# Designing a minibinder against a HigA antitoxin

This site asks a binder to cover hydrophobic side chains that sit among flexible, positively charged residues and exposed backbone groups. Burying nonpolar surface is generally favorable, but each polar group that loses its water needs a new partner. The target is a HigA family addiction module antitoxin from Alteromonas.

Target sequence: MTMTRNKQLPVKHPGHVFRERVLNRKGMTISEAAKKLRIYRQYLKNFTEGKAPITVSLASNIALFTGISVEFWVRLQSTYDVYMNSRYHA

Starting 64-residue binder: SNFDASKDDDFIIALAQELREQMKRLGSKKAKQMSIDTLAEIVFKAMEKDKDFNLSDLAKKLAQ

Co-folded model of the target and the binder:
Amino acid sequence: MTMTRNKQLPVKHPGHVFRERVLNRKGMTISEAAKKLRIYRQYLKNFTEGKAPITVSLASNIALFTGISVEFWVRLQSTYDVYMNSRYHA
Amino acid sequence: SNFDASKDDDFIIALAQELREQMKRLGSKKAKQMSIDTLAEIVFKAMEKDKDFNLSDLAKKLAQ
């Protein structure tokens, strides 16, 4: 019985979610977002490309911007980490 | 089901759960009466309608 690929759709990195569901929807560039979030532009770029995990500090700034809680964004990161780990242990 | 699979992804469902929790913290009795599916549809429509979408603003409106 083949179970692994039928159980779960791929889980997106929270940075991809933020870019696709927040930044693209607002028509906002990485540079503009970094200014509004008051964070280092290269860090935000790495995050949106899936190269860096969310931190509580970044989640706090995004929460102020979106009205979506720190816990929500941290949970997205945890869900991604569990998904990636399950792929390597399957 | 009438829902588009892309509209029913984990992100929209997670936002609906978050919306319910924010409504509860604002003292809303409506939060217990609304299914996650109903809240997900509201979130999806609000996001499509308003590029300046803000989840806490939506929660405040619904929690009256």

All structures and binding effects here are computed predictions, and none has been measured. Target residues are labelled as such, and all others belong to the binder.

## Step 1: A14I, D50Y, L55V

Flagging A14I, D50Y and L55V: probably far looser than the starting design, according to the model. Ala14 in helix 1 rests against target Phe72, and loop residue Asp50 makes a backbone hydrogen bond to target Arg25. Leu55 in helix 4 bonds backbone to backbone with target Thr66 and leans on target Ile68. The variant cannot be placed reliably. One possible cost is that isoleucine and valine are beta-branched, which suits helices poorly.

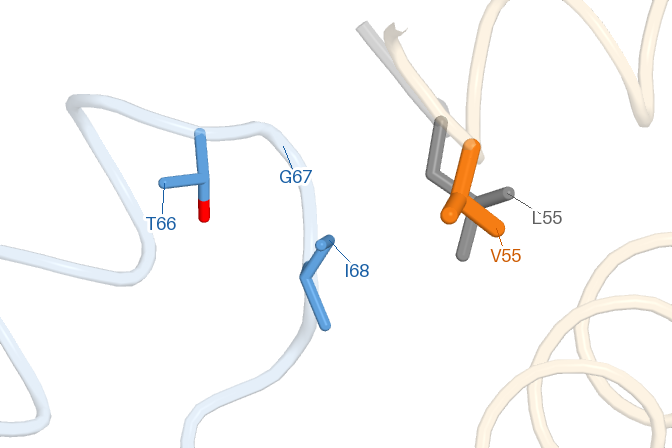
L55V beside target Thr66, Gly67 and Ile68, with the old side chain gray, the new one orange and target residues blue. Throughout, dashed lines are the polar contacts of just the one model drawn; some don't hold up in repeat predictions, and the text doesn't count them.

## Step 2: D9L, Q22M, F53S

The D9L, Q22M, F53S variant looks like a much worse binder in the prediction, with no dependable docking. In helix 1, Asp9 forms a salt bridge with target Arg21, and Gln22 hydrogen-bonds to the backbone of target Gly67. Nonpolar side chains cannot do either job, which may explain the loss. Loop residue Phe53 only grazes the target beforehand.

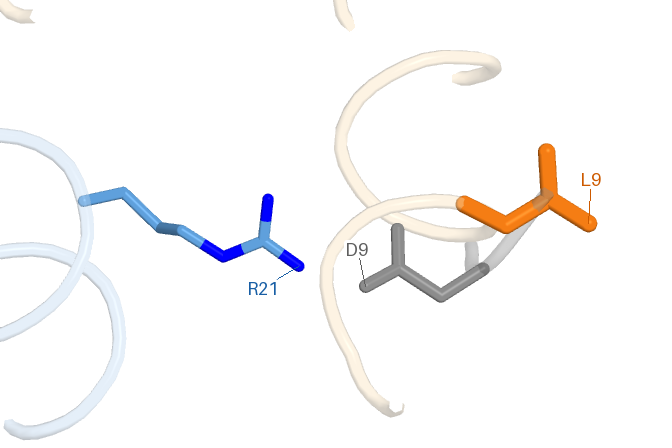
D9L near target Arg21, with the variant laid onto the earlier pose.

## Step 3: L15F, N54S

Here's my read on L15F with N54S: probably a large loss in predicted affinity. Leu15 nestles against target Ile68 and Phe72, while loop residue Asn54 only skims target Phe65, Thr66 and Gly67. Phenylalanine may be too bulky at 15, but the model offers no trustworthy complex to check.

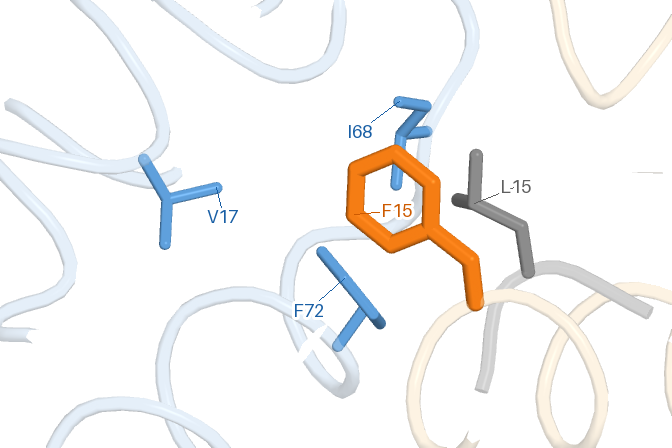
L15F with target Val17, Ile68 and Phe72.

## Step 4: L55T, S56E

If L55T and S56E are engineered in, the target is expected to find this binder a far looser partner. Leu55 and Ser56 hydrogen-bond through their backbones to target Thr66 and Gly67. The variant's placement is uncertain, but such a close approach may leave little room for a branched threonine and a charged glutamate.

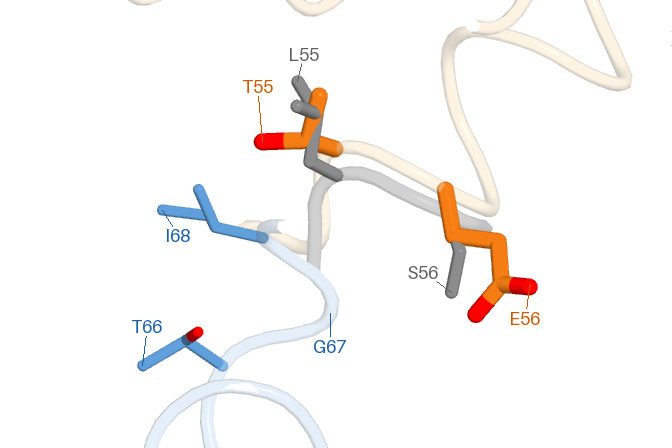
L55T and S56E with target Thr66, Gly67 and Ile68.

## Step 5: I12L, F53P

For I12L with F53P, predicted binding worsens sharply. Ile12 only brushes target Arg21, and Phe53 is similarly peripheral, so direct contacts do not explain why no clear complex emerges. Proline might distort the loop by restricting its backbone.

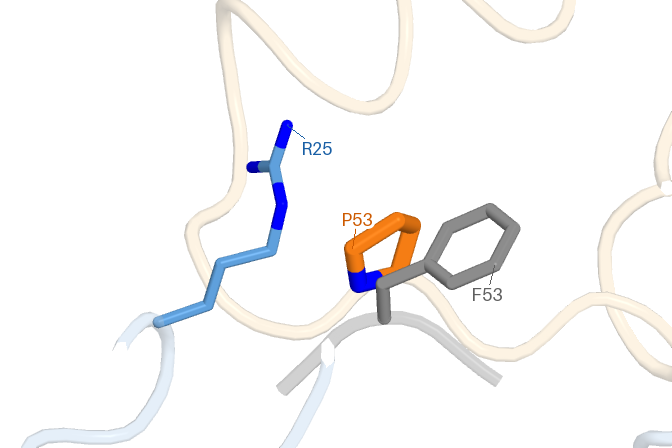
F53P near target Arg25.

## Step 6: E18T, M47E, K51I

Flagging E18T, M47E and K51I: predicted to be far looser than the working design. Glu18 hydrogen-bonds to target Ser69, Met47 in helix 3 lies against target Arg25, and Lys51 makes a backbone bond to target Lys26. The variant has no reliable orientation. Losing the carboxylate at 18 is one of several plausible causes.

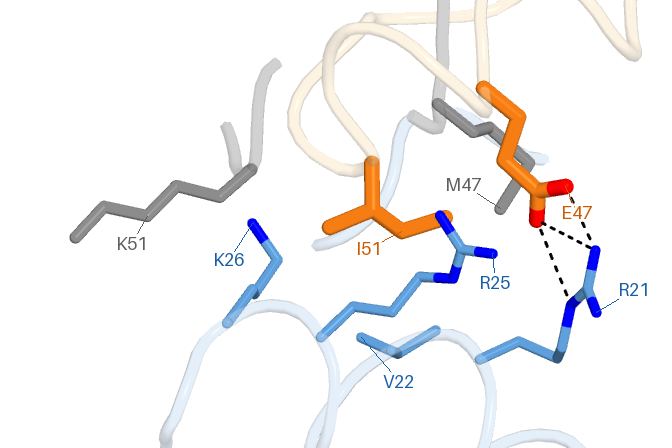
M47E and K51I with target Arg21, Arg25 and Lys26.

## Step 7: F11L, D52G

The F11L, D52G variant looks like a better binder in the model and becomes the working design. Leu11 keeps the contacts of Phe11 with target Val17, Arg21 and Phe72, and adds target Pro10. Gly52, like the aspartate, only grazes target Lys26.

The binder also shifts. Asp10 reaches target Pro10, Met47 moves from target Arg25 to target Arg21, and Phe53 gains a backbone bond to target Lys26. A smaller side chain at 11 or a more flexible loop could allow this, so neither replacement gets sole credit.

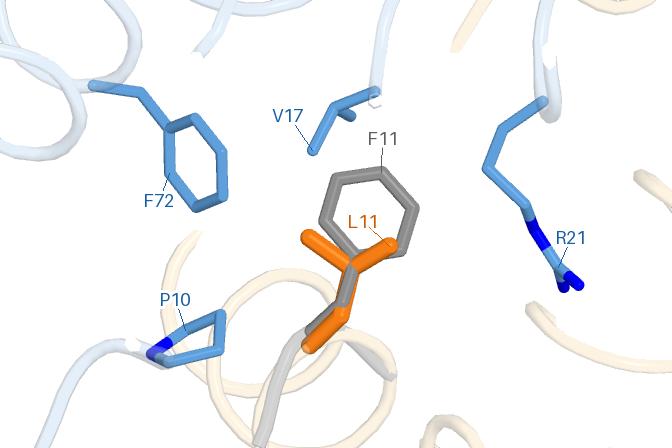
F11L with target Pro10, Val17, Arg21 and Phe72, the old binder laid onto the new pose.

## Step 8: L11S, Q17S

My read on L11S with Q17S: probably a large drop in modelled affinity. Ser11 still touches target Val17 and hydrogen-bonds to target Arg21, but gives up target Pro10 and Phe72. Ser17 loses the hydrogen bond and packing that Gln17 has with target Asn6. The new polar contact apparently cannot repay these losses.

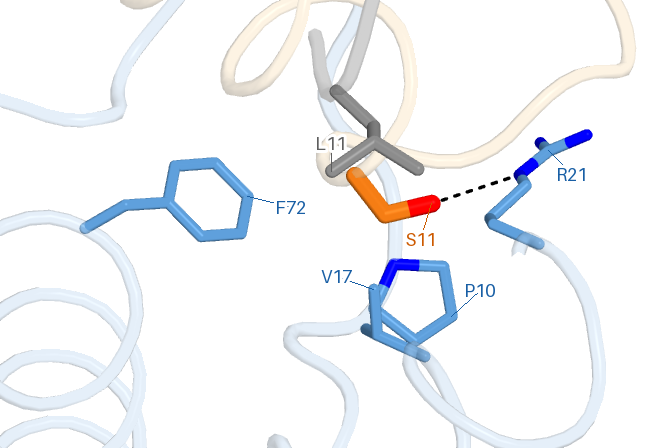
L11S with target Pro10, Val17, Arg21 and Phe72.

## Step 9: I42S, N54I

With I42S and N54I built in, the binder is predicted to be a much looser partner, without a settled position. Ile42 in helix 3 has no lasting target contact, while Asn54 sits against target Thr66. Isoleucine may fit poorly beside that stretch of polar backbone.

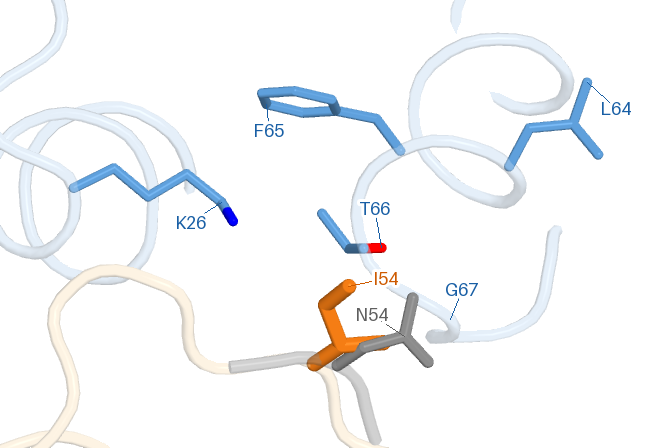
N54I with target Phe65, Thr66 and Gly67.

## Step 10: E18D, N54Q, L55F

For E18D, N54Q and L55F, computed binding worsens greatly. Local contacts do not explain it: Asp18 keeps the bonds to target Ser69 and adds target Phe72, Gln54 gains bonds to the backbone of target Phe65 and Gly67, and Phe55 retains leucine's partners. Elsewhere, Leu11 and Ala14 both leave target Phe72, so the larger side chains may disturb how the binder sits.

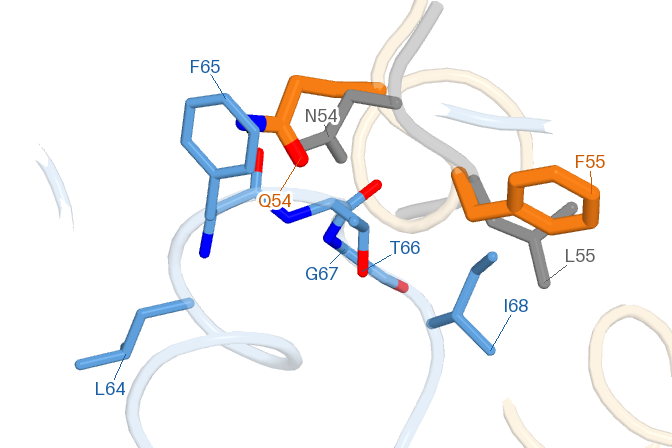
N54Q and L55F with target Phe65, Thr66, Gly67 and Ile68.

## Step 11: I13Q, F53L, N54V

Flagging I13Q, F53L and N54V: probably looser, going by the prediction. The binder docks differently. Positions 53 and 54 abandon target Lys26 and Thr66, with Leu53 now meeting target Val56 and Val54 meeting target Pro53 and Thr55. Position 13 loses its faint contacts. The loop sequence may therefore help select the binding surface.

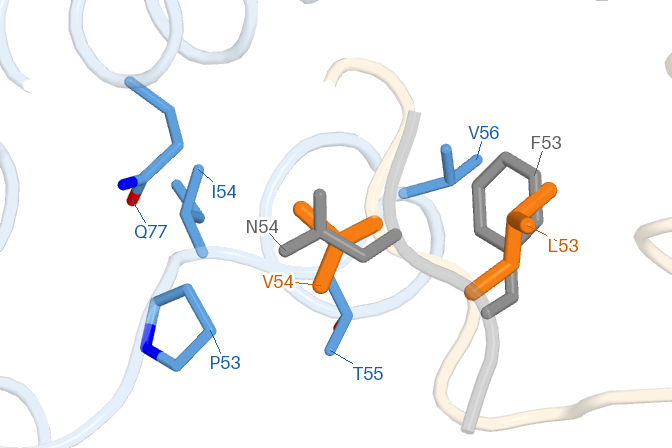
N54V and F53L with target Pro53, Thr55 and Val56, the old binder laid onto the new pose.

## Step 12: D9K, I13A, L55E

The D9K, I13A, L55E variant is modelled as a far worse binder, with no convincing placement. Asp9 and Ile13 have little target contact in the working design, whereas Leu55 covers target Gly67 and Ile68. Burying a carboxylate there is probably costly, and an added lysine may not suit this basic site.

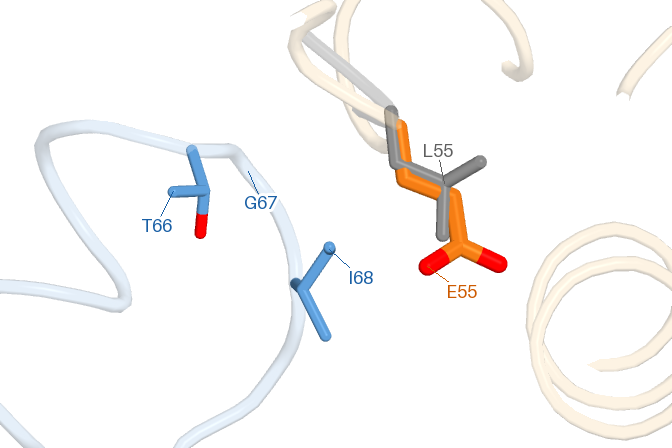
L55E with target Thr66, Gly67 and Ile68, the variant laid onto the earlier pose.

## Step 13: Q17S, E18A

Here's my read on Q17S with E18A: probably a large loss in computed affinity. Gln17 bonds to target Asn6 and Glu18 to target Ser69, but the variant yields no reliable complex. Alanine's side chain cannot hydrogen-bond, so I suspect position 18, although Q17S also features in the loss at step 8.

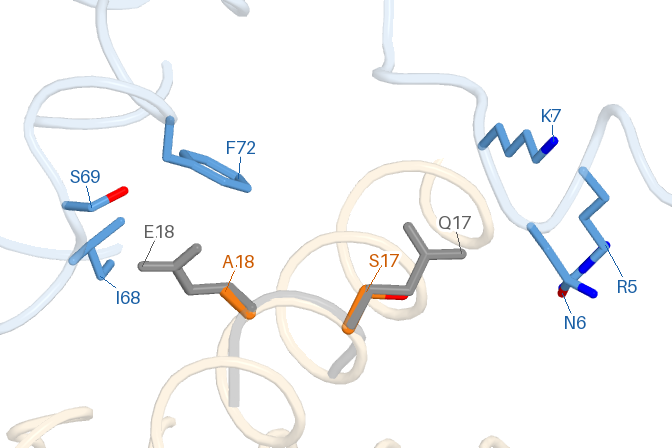
E18A and Q17S with target Asn6, Ser69 and Phe72, the variant laid onto the earlier pose.

## Step 14: F44I, M47Q, L55A

If F44I, M47Q and L55A go in, expect a looser partner. Ala55 keeps leucine's partners, presumably burying less surface. Gln47 hydrogen-bonds to target Arg21 where methionine packed, and position 44 stays off the interface. Leu11 also loses target Phe72 and Phe53 its bond to target Lys26, so the cost may be distributed.

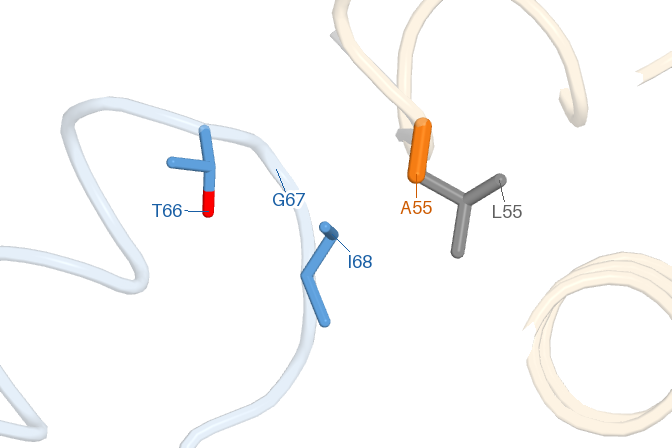
L55A with target Thr66, Gly67 and Ile68.

## Step 15: E18D, E21N, F44H

For E18D, E21N and F44H, predicted binding improves, and all three enter the working design. Asp18 preserves the hydrogen bonds to target Ser69 and now touches target Phe72, which Leu11 releases. Met47 regains target Arg25. Positions 21 and 44 have no persistent target contact before or after.

The shorter acid may draw helix 1 closer. However, E18D also appears in the loss at step 10, so its companions seem to matter.

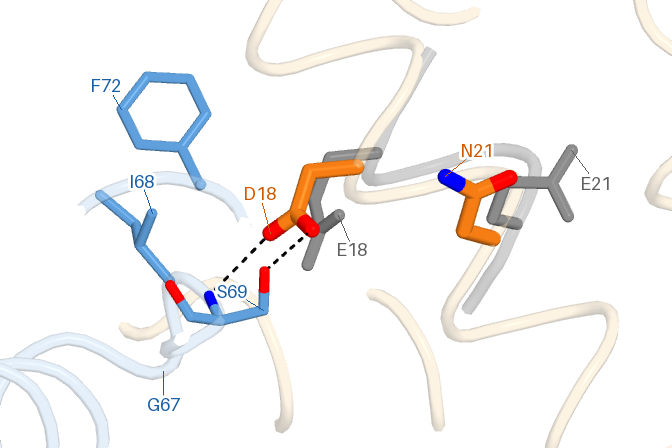
E18D and E21N with target Ile68, Ser69 and Phe72.

## Step 16: L11F, K49A, N54K

Flagging L11F, K49A and N54K: predicted to be indistinguishable from the working design, which stays. Phe11 trades target Pro10 for target Phe72, and the salt bridge to target Arg21 passes from Asp8 to Asp9. These look like even exchanges. Lys54 keeps asparagine's contact with target Thr66, and position 49 remains off the interface.

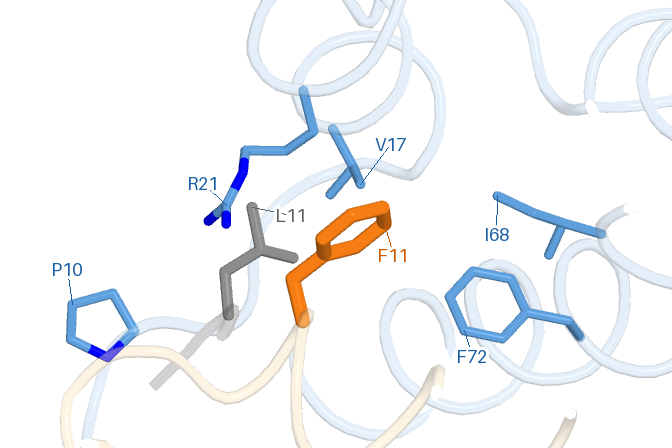
L11F with target Pro10, Val17, Arg21 and Phe72.

## Step 17: L11F, N54K

The L11F, N54K variant looks like neither a better nor a worse binder in the model, and is not kept. The same exchanges recur, and Leu55 also loses its packing against target Gly67. Comparison with step 16 suggests that K49A matters little.

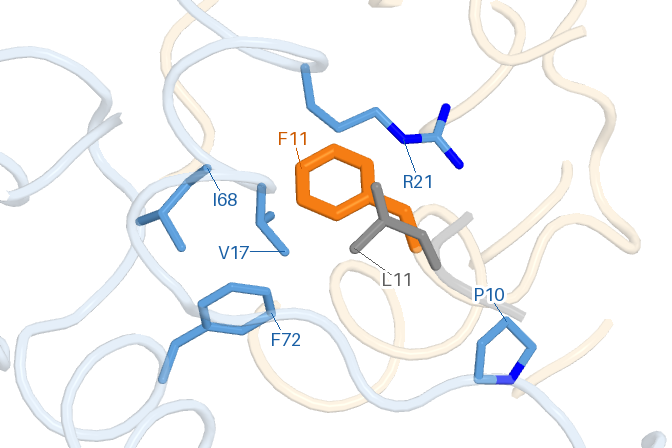
L11F among target Val17, Arg21, Ile68 and Phe72.

## Step 18: L11F, I42S, N54K

My read on L11F, I42S and N54K: probably no real difference in predicted affinity, so the working design stands. The binder shifts, but Phe11 and Lys54 have the same partners as in step 17, and position 42 still has no lasting target contact. I42S thus seems tolerated, pointing toward N54I as the problem in step 9, although the background differs.

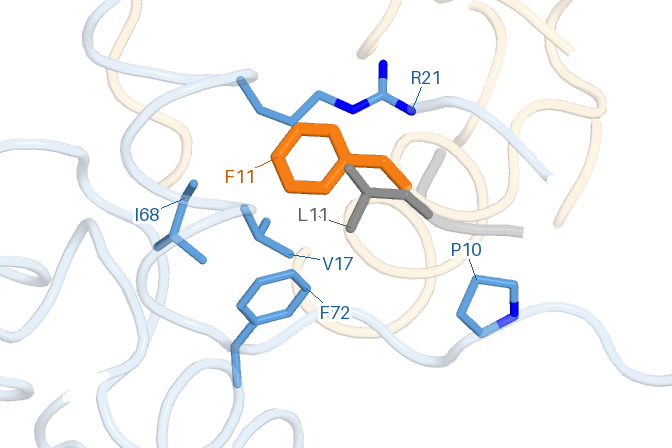
L11F beside target Pro10, Val17, Arg21 and Phe72.

## Step 19: I13L, Q17M, L55V

With I13L, Q17M and L55V engineered in, the binder is predicted to be a far looser partner. Positions 13 and 17 make no lasting target contact in either design. Val55 still touches target Ile68 but loses target Gly67 and the backbone bond to target Thr66. Branching next to the backbone plausibly disrupts that pairing.

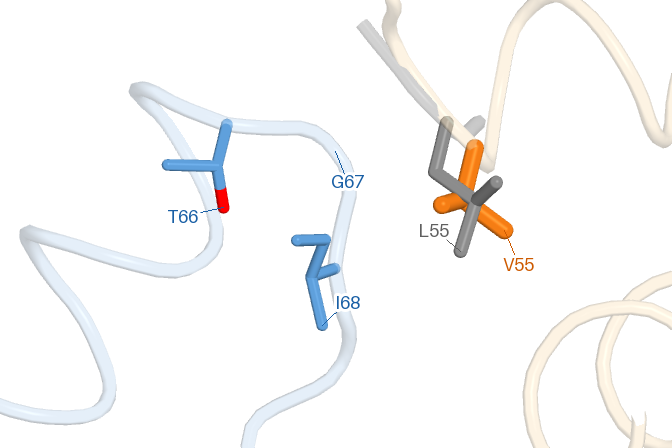
L55V with target Thr66, Gly67 and Ile68.

## What this target wants

The best design comes from step 15. It carries F11L, E18D, E21N, F44H and D52G, and is predicted to bind far better than the start.

Final sequence: SNFDASKDDDLIIALAQDLRNQMKRLGSKKAKQMSIDTLAEIVHKAMEKDKGFNLSDLAKKLAQ

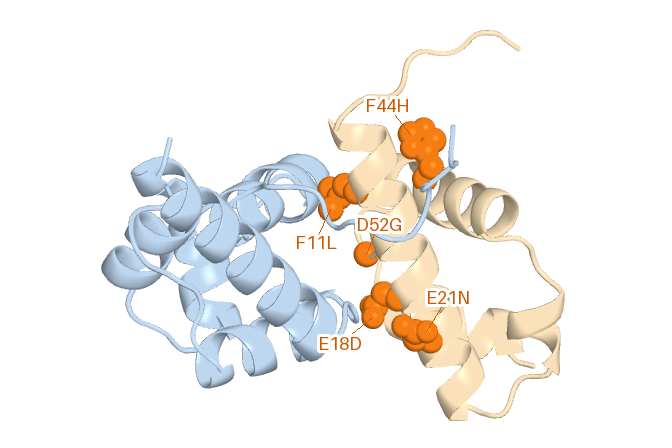
The final complex, with the target pale blue, the binder pale orange and side chains that differ from the start as orange spheres.

The predictions favor a nonpolar face on helix 1: leucine or phenylalanine at 11 against target Val17 and Arg21, a small Ala14 against target Phe72, and Leu15 against target Ile68 and Phe72. Polar groups flank it, with an acid at 18 for target Ser69, Gln22 for the backbone of target Gly67, and salt bridges from Asp8 to target Arg21 and from binder Arg25 to target Glu71.

They also favor backbone pairing of Leu55 and Ser56 with target Thr66 and Gly67, supported by asparagine or lysine at 54, loop backbone bonds to target Lys26, and Met47 against target Arg21 and Arg25.

Every variant replacing Leu55 fares worse in the predictions, as do those with serine at 11, phenylalanine at 15, no acid at 18, a replaced Phe53 or a beta-branched residue at 54. Each of these comes bundled with other replacements, so treat them as likely liabilities.